# Minibinder substitutions against a fungal HPt domain

The binder covered a mostly helical surface of an HPt domain-containing protein from Sordariomycetes, where hydrophobic side chains lay beside acidic ones. All structures and binding effects here were computed, and no binder was ever made or assayed.

Target: MAELGDNVDRATFDQILEMDDSEEDREFSKPLIMGFFEQAAETFDKMDVALKQKNLKELYALGHFLKGSSATLGFTKVRDSCQIIQQYGNGVTLDNTPEPDQGVCISQIASALTQAKRDMEELKKLLLVFFNAEI

Starting binder: MSASEILRRALRELKEVIEKIKEGMSFEDALKELEEKIRDFPDWLRTQFAEFLRKYARRLRRR

The predicted pose of the binder on its target:
Amino acid sequence: MAELGDNVDRATFDQILEMDDSEEDREFSKPLIMGFFEQAAETFDKMDVALKQKNLKELYALGHFLKGSSATLGFTKVRDSCQIIQQYGNGVTLDNTPEPDQGVCISQIASALTQAKRDMEELKKLLLVFFNAEI
Amino acid sequence: MSASEILRRALRELKEVIEKIKEGMSFEDALKELEEKIRDFPDWLRTQFAEFLRKYARRLRRR
């Protein structure tokens, strides 16, 4: 179980680590993950704006983007929170049934965005420990 | 293609291009080959792979 737990899909994460020539240098994995954090922060800012505008179409697109990015790197908690954003951005509940009340969709997305930000901060803490512990 | 399959493919392509650089392929040719193979990937991922390849080529040139 490593300290990463449910935050990271181990098989996907190990594939990223394999690109490093040595654990000492992390020249591939660390910059890749830091780049993801930068992209995620920008995406969260855009989601905040889209929420104020009640722009469900934009929230769907941003949720889809960050879900795909996080899934690619194996960041499963962030992925799952973004799935919620994506679905309500498309007017659909987690059970795949229509949600015609736009206010409900916005409320669910706002809650999921808060959770996605918490998931991201937890992920950052775990990865900081992981990379430092490998020294 | 699932996100996991995208990453696997991208990592495989990067490894192949790195081996070609070790065998003498120029950085410009290697980057062109890599970018063609991953052009459908998210922009941020393509950027990070290109930056890594550039750093790798510089390190190899120094010795």

The binder's first helix lay along target Q15, I16, M19 and T72, and its third met target E27, F28, L32 and F36. Each trial made substitutions in the running best binder and was compared with it.

## Trial 1: A3K/K15I/F49L

Binder A3 touched target A71 and T72, K15 touched target M19, and F49 touched target F28 and L32. The predicted effect was negative. No reliable pose emerged, so the cause remained unclear.

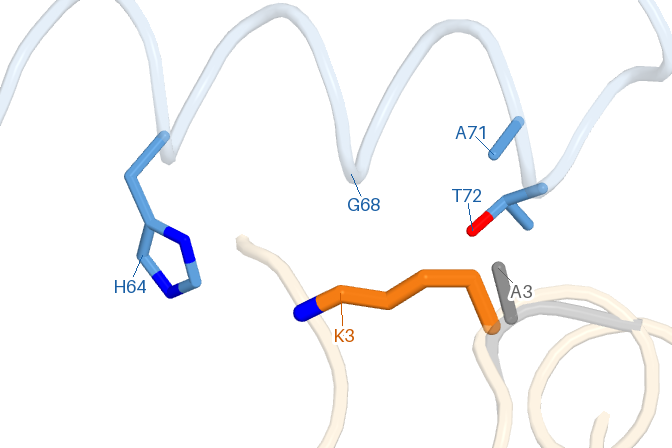
A3K (old side chain gray, new orange) overlaid on the earlier pose, with target H64, G68, A71 and T72 in blue. These views use one predicted model apiece and draw its polar contacts as dashes; some don't hold up in repeat predictions, and the text doesn't count them.

## Trial 2: W44H

Binder W44, in the third helix, lay against target L32, F36, Q39, F65, S69 and L73, and hydrogen-bonded to S69. Histidine was predicted to be tolerated. It kept only the packing on F65 and S69, while binder S4 gained a hydrogen bond to target Q15. A smaller ring apparently sufficed.

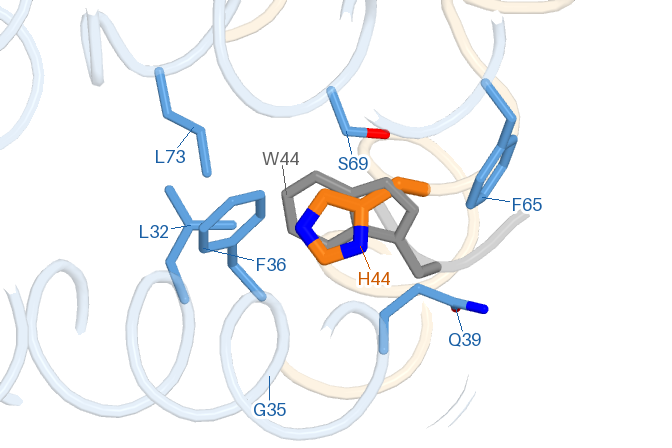
W44H with target L32, F36, Q39, F65 and S69.

## Trial 3: K15F/P42A

Binder K15 rested on target M19, and P42, in a loop, grazed target F65. Together the substitutions were predicted to be damaging. The complex could not be modelled confidently, leaving neither individually to blame.

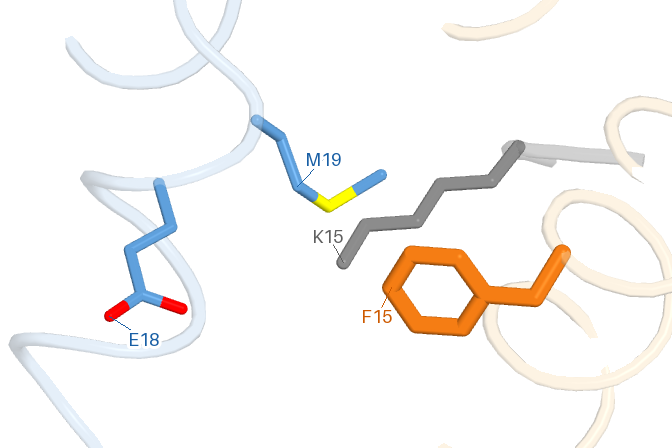
K15F with target E18 and M19.

## Trial 4: L14V

In the binder's first helix, L14 contacted target M19 and F28. The predicted effect was neutral. The shorter valine made no lasting target contact, suggesting that leucine's packing had been dispensable.

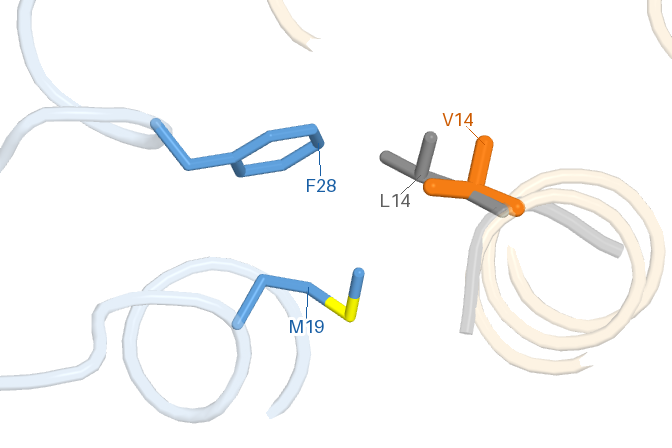
L14V with target M19 and F28.

## Trial 5: L11I

Binder L11, in the same helix, met target Q15, M19 and F28. Isoleucine was predicted to be advantageous and was carried forward. It retained Q15 and M19 but lost F28. Its branching may have fitted better, though the contacts alone did not explain the gain.

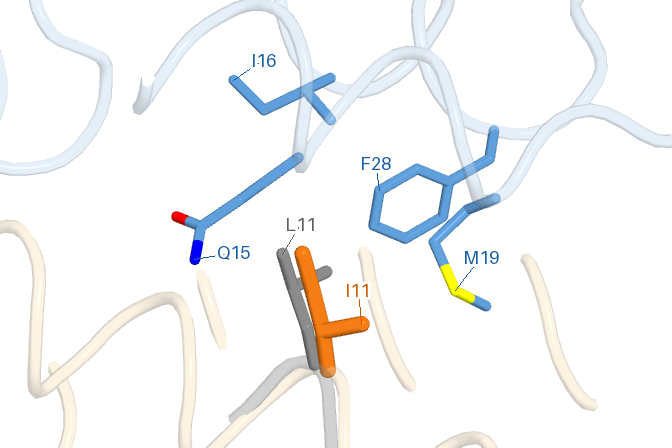
L11I with target Q15, I16, M19 and F28.

## Trial 6: F52Y

From the binder's third helix, F52 leaned on target E27 and F28. The predicted effect was positive, and Y52 joined the running best. Tyrosine kept both partners, while binder A3 lost its packing on target T72 and binder R59 on target E27. A hydroxyl might suit this polar edge, but no new contact accounted for the result.

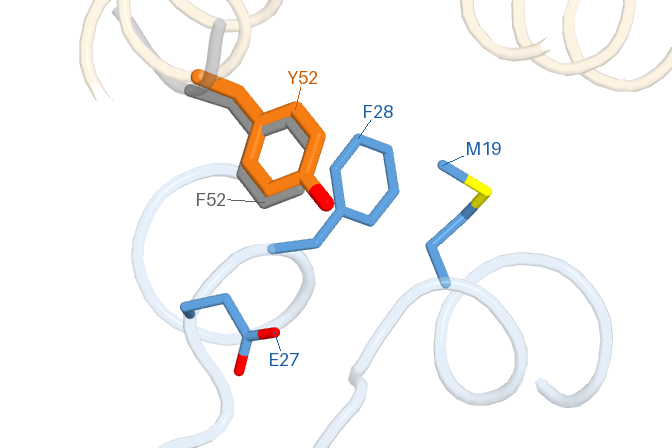
F52Y with target M19, E27 and F28.

## Trial 7: R59E

Binder R59, near the end of the third helix, had initially paired with target E27 but now had no persistent partner. Reversing its charge was predicted to be damaging. Glutamate found no partner either, and binder W44 exchanged target G35 and F36 for T72. Repulsion from the target's nearby acidic loop was a plausible cause.

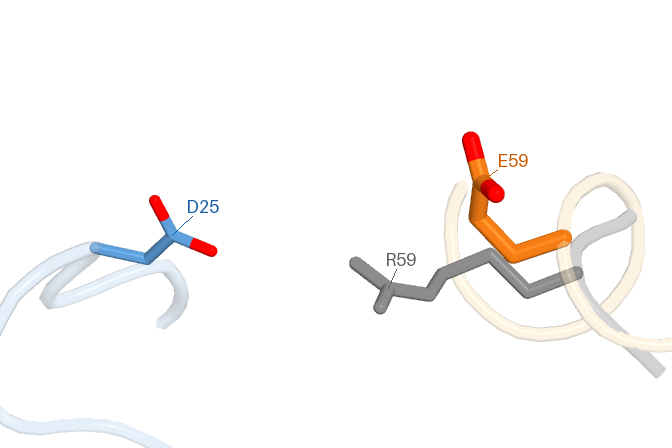
R59E with target D25.

## Trial 8: L7Y/K15V/P42S

Binder L7 nestled against target I16, T72 and L73, K15 touched target M19, and P42 brushed target F65 and S69. The predicted effect was strongly negative, with no trustworthy pose. Tyrosine may have crowded leucine's site, but the other substitutions could also have contributed.

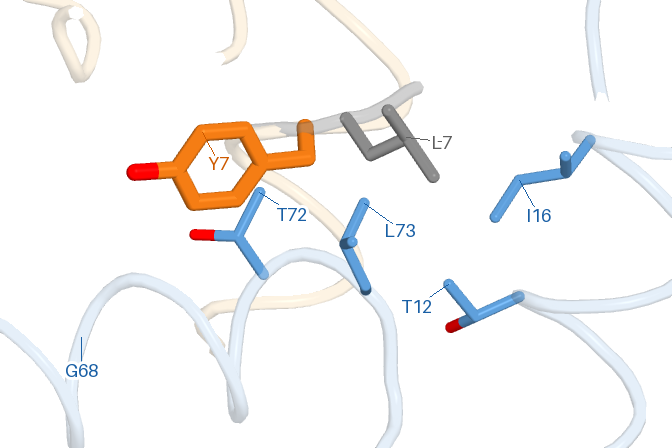
L7Y overlaid on the earlier pose, with target T12, I16, G68, T72 and L73.

## Trial 9: L14F/W44F/Y56K

Binder L14 touched target M19 and F28, W44 spanned the target patch around L32, F36 and S69, and Y56 had no stable contact. This combination was predicted to be advantageous and became the running best.

F14 touched only M19. F44 lost the hydrogen bond to S69 but packed against L32, F36, S69 and L73. K56 formed a salt bridge with target D21, and binder Q48 gained hydrogen bonds to the backbone of target E27 and F28. These polar contacts may have helped, although no substitution was isolated.

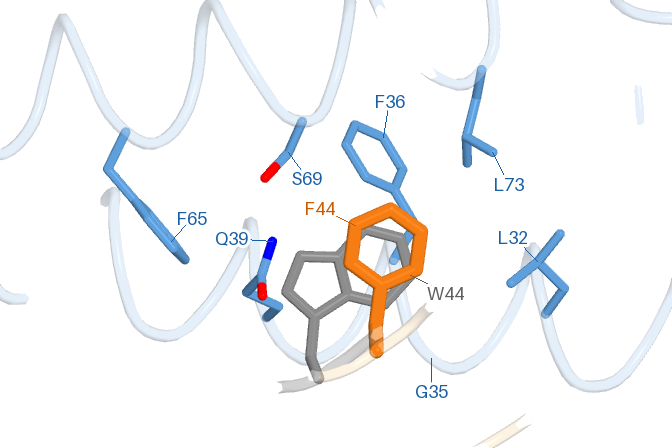
W44F with target L32, F36, S69 and L73.

## Trial 10: A3P/R9Q

At the start of the binder's first helix, A3 touched target A71, while R9 had no regular partner. The predicted effect was positive, and both substitutions stayed. P3 kept A71, Q9 remained unengaged, and binder F44 added target Q39. Proline often fits a helix's first turn, but its share of the gain was unknown.

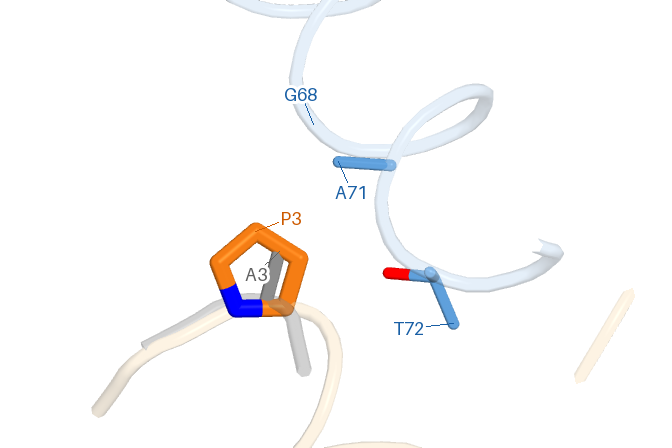
A3P with target G68, A71 and T72.

## Trial 11: L60I

Binder L60, late in the third helix, made no consistent target contact. The substitution was predicted to be tolerated. Isoleucine also stayed clear, as might be expected for a conservative change outside the interface.

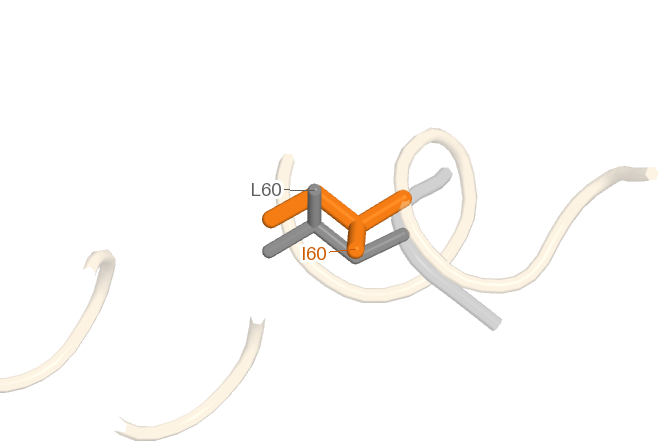
L60I, with no target residue close enough to draw.

## Trial 12: I6K/L45A

Binder I6 skimmed target T72, and L45, in the third helix, pressed on target L32. The pair was predicted to be advantageous and was retained. K6 made no lasting contact, and A45 only brushed L32. Elsewhere, binder K15 and K55 formed salt bridges with target E18 and E27, respectively, and binder P42 settled on target S69. The benefit may therefore have been indirect.

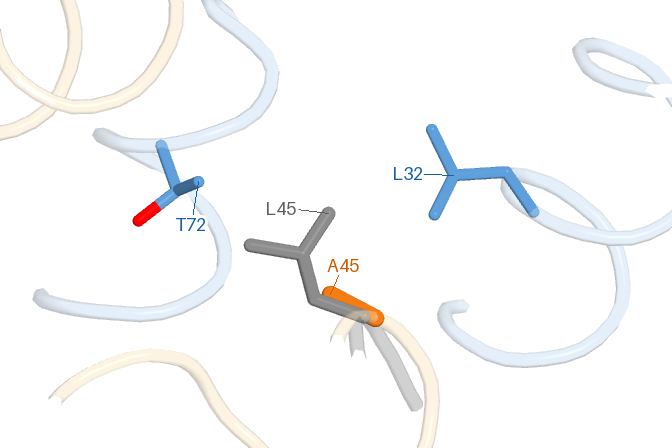
L45A with target L32 and T72.

## Trial 13: R8Q/I11M/F49W

Binder R8 touched target Q15, I11 touched target Q15 and M19, and F49 lay on target M19 and F28. Here the predicted effect was negative. All the replacements kept those partners, but binder K15 lost its salt bridge to target E18. That loss, or a poorer fit around M19, could have been responsible.

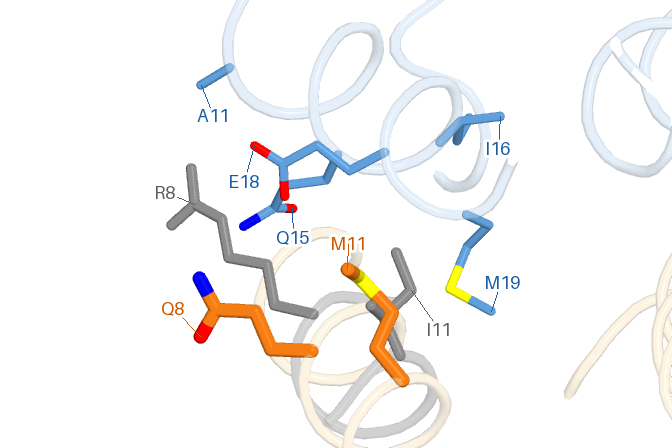
I11M and R8Q with target Q15, I16, E18 and M19.

## Trial 14: R8K/Y52F/K55M

Binder R8 touched target Q15, and K55 paired with target E27. Binder Y52 lay on target M19, E27 and F28, hydrogen-bonding to the M19 backbone. The set was predicted to be tolerated, and the running best stood. K8 and F52 preserved the packing, but the hydrogen bond disappeared and M55 merely grazed E27. Since tyrosine had been favored in trial 6, its benefit perhaps depended on context or was offset here.

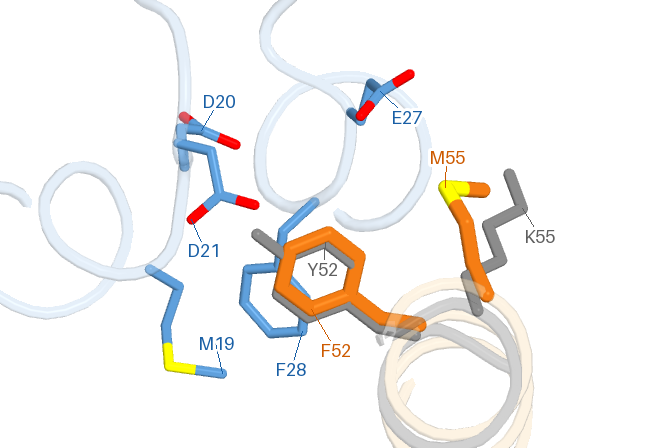
Y52F and K55M with target M19, D21, E27 and F28.

## Trial 15: F44Q/K55R

Binder F44 covered target L32, G35, F36, Q39, S69 and L73, while K55 paired with target E27. These substitutions were predicted to be damaging. R55 kept the salt bridge, but Q44 only touched G35 and hydrogen-bonded to the L32 backbone. Binder Q48 also lost its hydrogen bond to target F28. Removing the ring at 44 seemed the likelier cause, since even histidine had been tolerated.

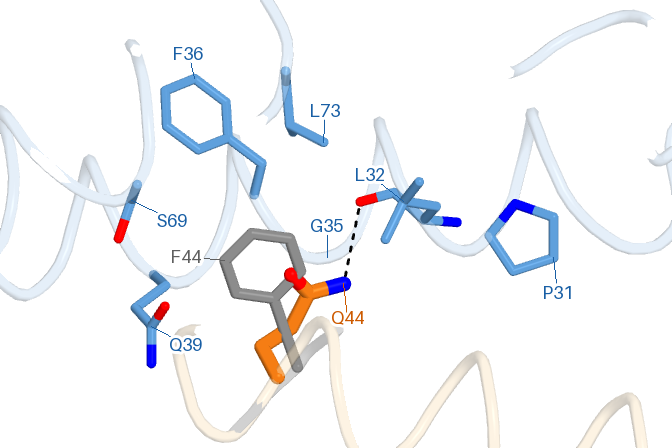
F44Q with target L32, G35, F36, Q39, S69 and L73.

## Trial 16: R8I/E35R/A45V

Binder R8 touched target Q15, E35 in the second helix had no stable partner, and A45 brushed target L32. The predicted effect was positive, and all were kept. I8 retained Q15, R35 stayed unengaged, and V45 packed against L32. Binder F41 gained target T72, while binder K55 lost its salt bridge. Fuller hydrophobic packing may have outweighed that loss.

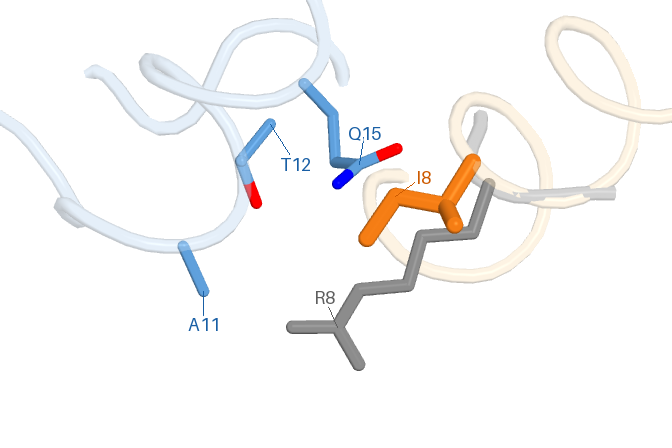
R8I with target A11, T12 and Q15.

## The final design

Trial 16 gave the overall best design, which had a confidently modelled interface and was predicted to be far better than the start.

Final binder: MSPSEKLIQAIREFKEVIEKIKEGMSFEDALKELREKIRDFPDFVRTQFAEYLRKKARRLRRR

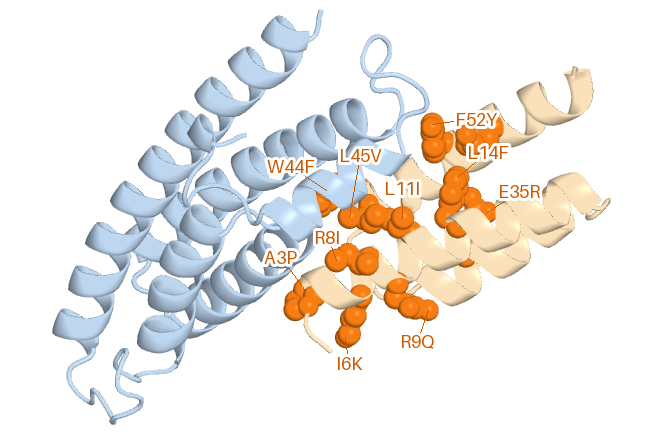
The final complex, with the target pale blue, the binder pale orange and side chains differing from the start as orange spheres.

## What the predictions favored

The predictions favored a hydrophobic center with polar edges. Binder L7 covered target I16 and T72, while I11, F14, F49 and Y52 surrounded target M19. A ring at binder 44, with valine at 45, covered the target's L32 patch. Single substitutions supported isoleucine at 11 and tyrosine at 52; the other retained changes came in combinations.

At the edges, binder Q48 and Y52 hydrogen-bonded to the target backbone. Positive side chains met the target's acidic residues: binder K15 paired with E18, K56 with D21, and R59 with D21 and E27.

The clearest thing to avoid was a negative charge at binder 59. Hydrophobic replacements for K15, replacements for P42, tyrosine at 7, methionine at 11, glutamine at 44, and leucine or tryptophan at 49 also warranted caution, though each appeared only within disfavored combinations.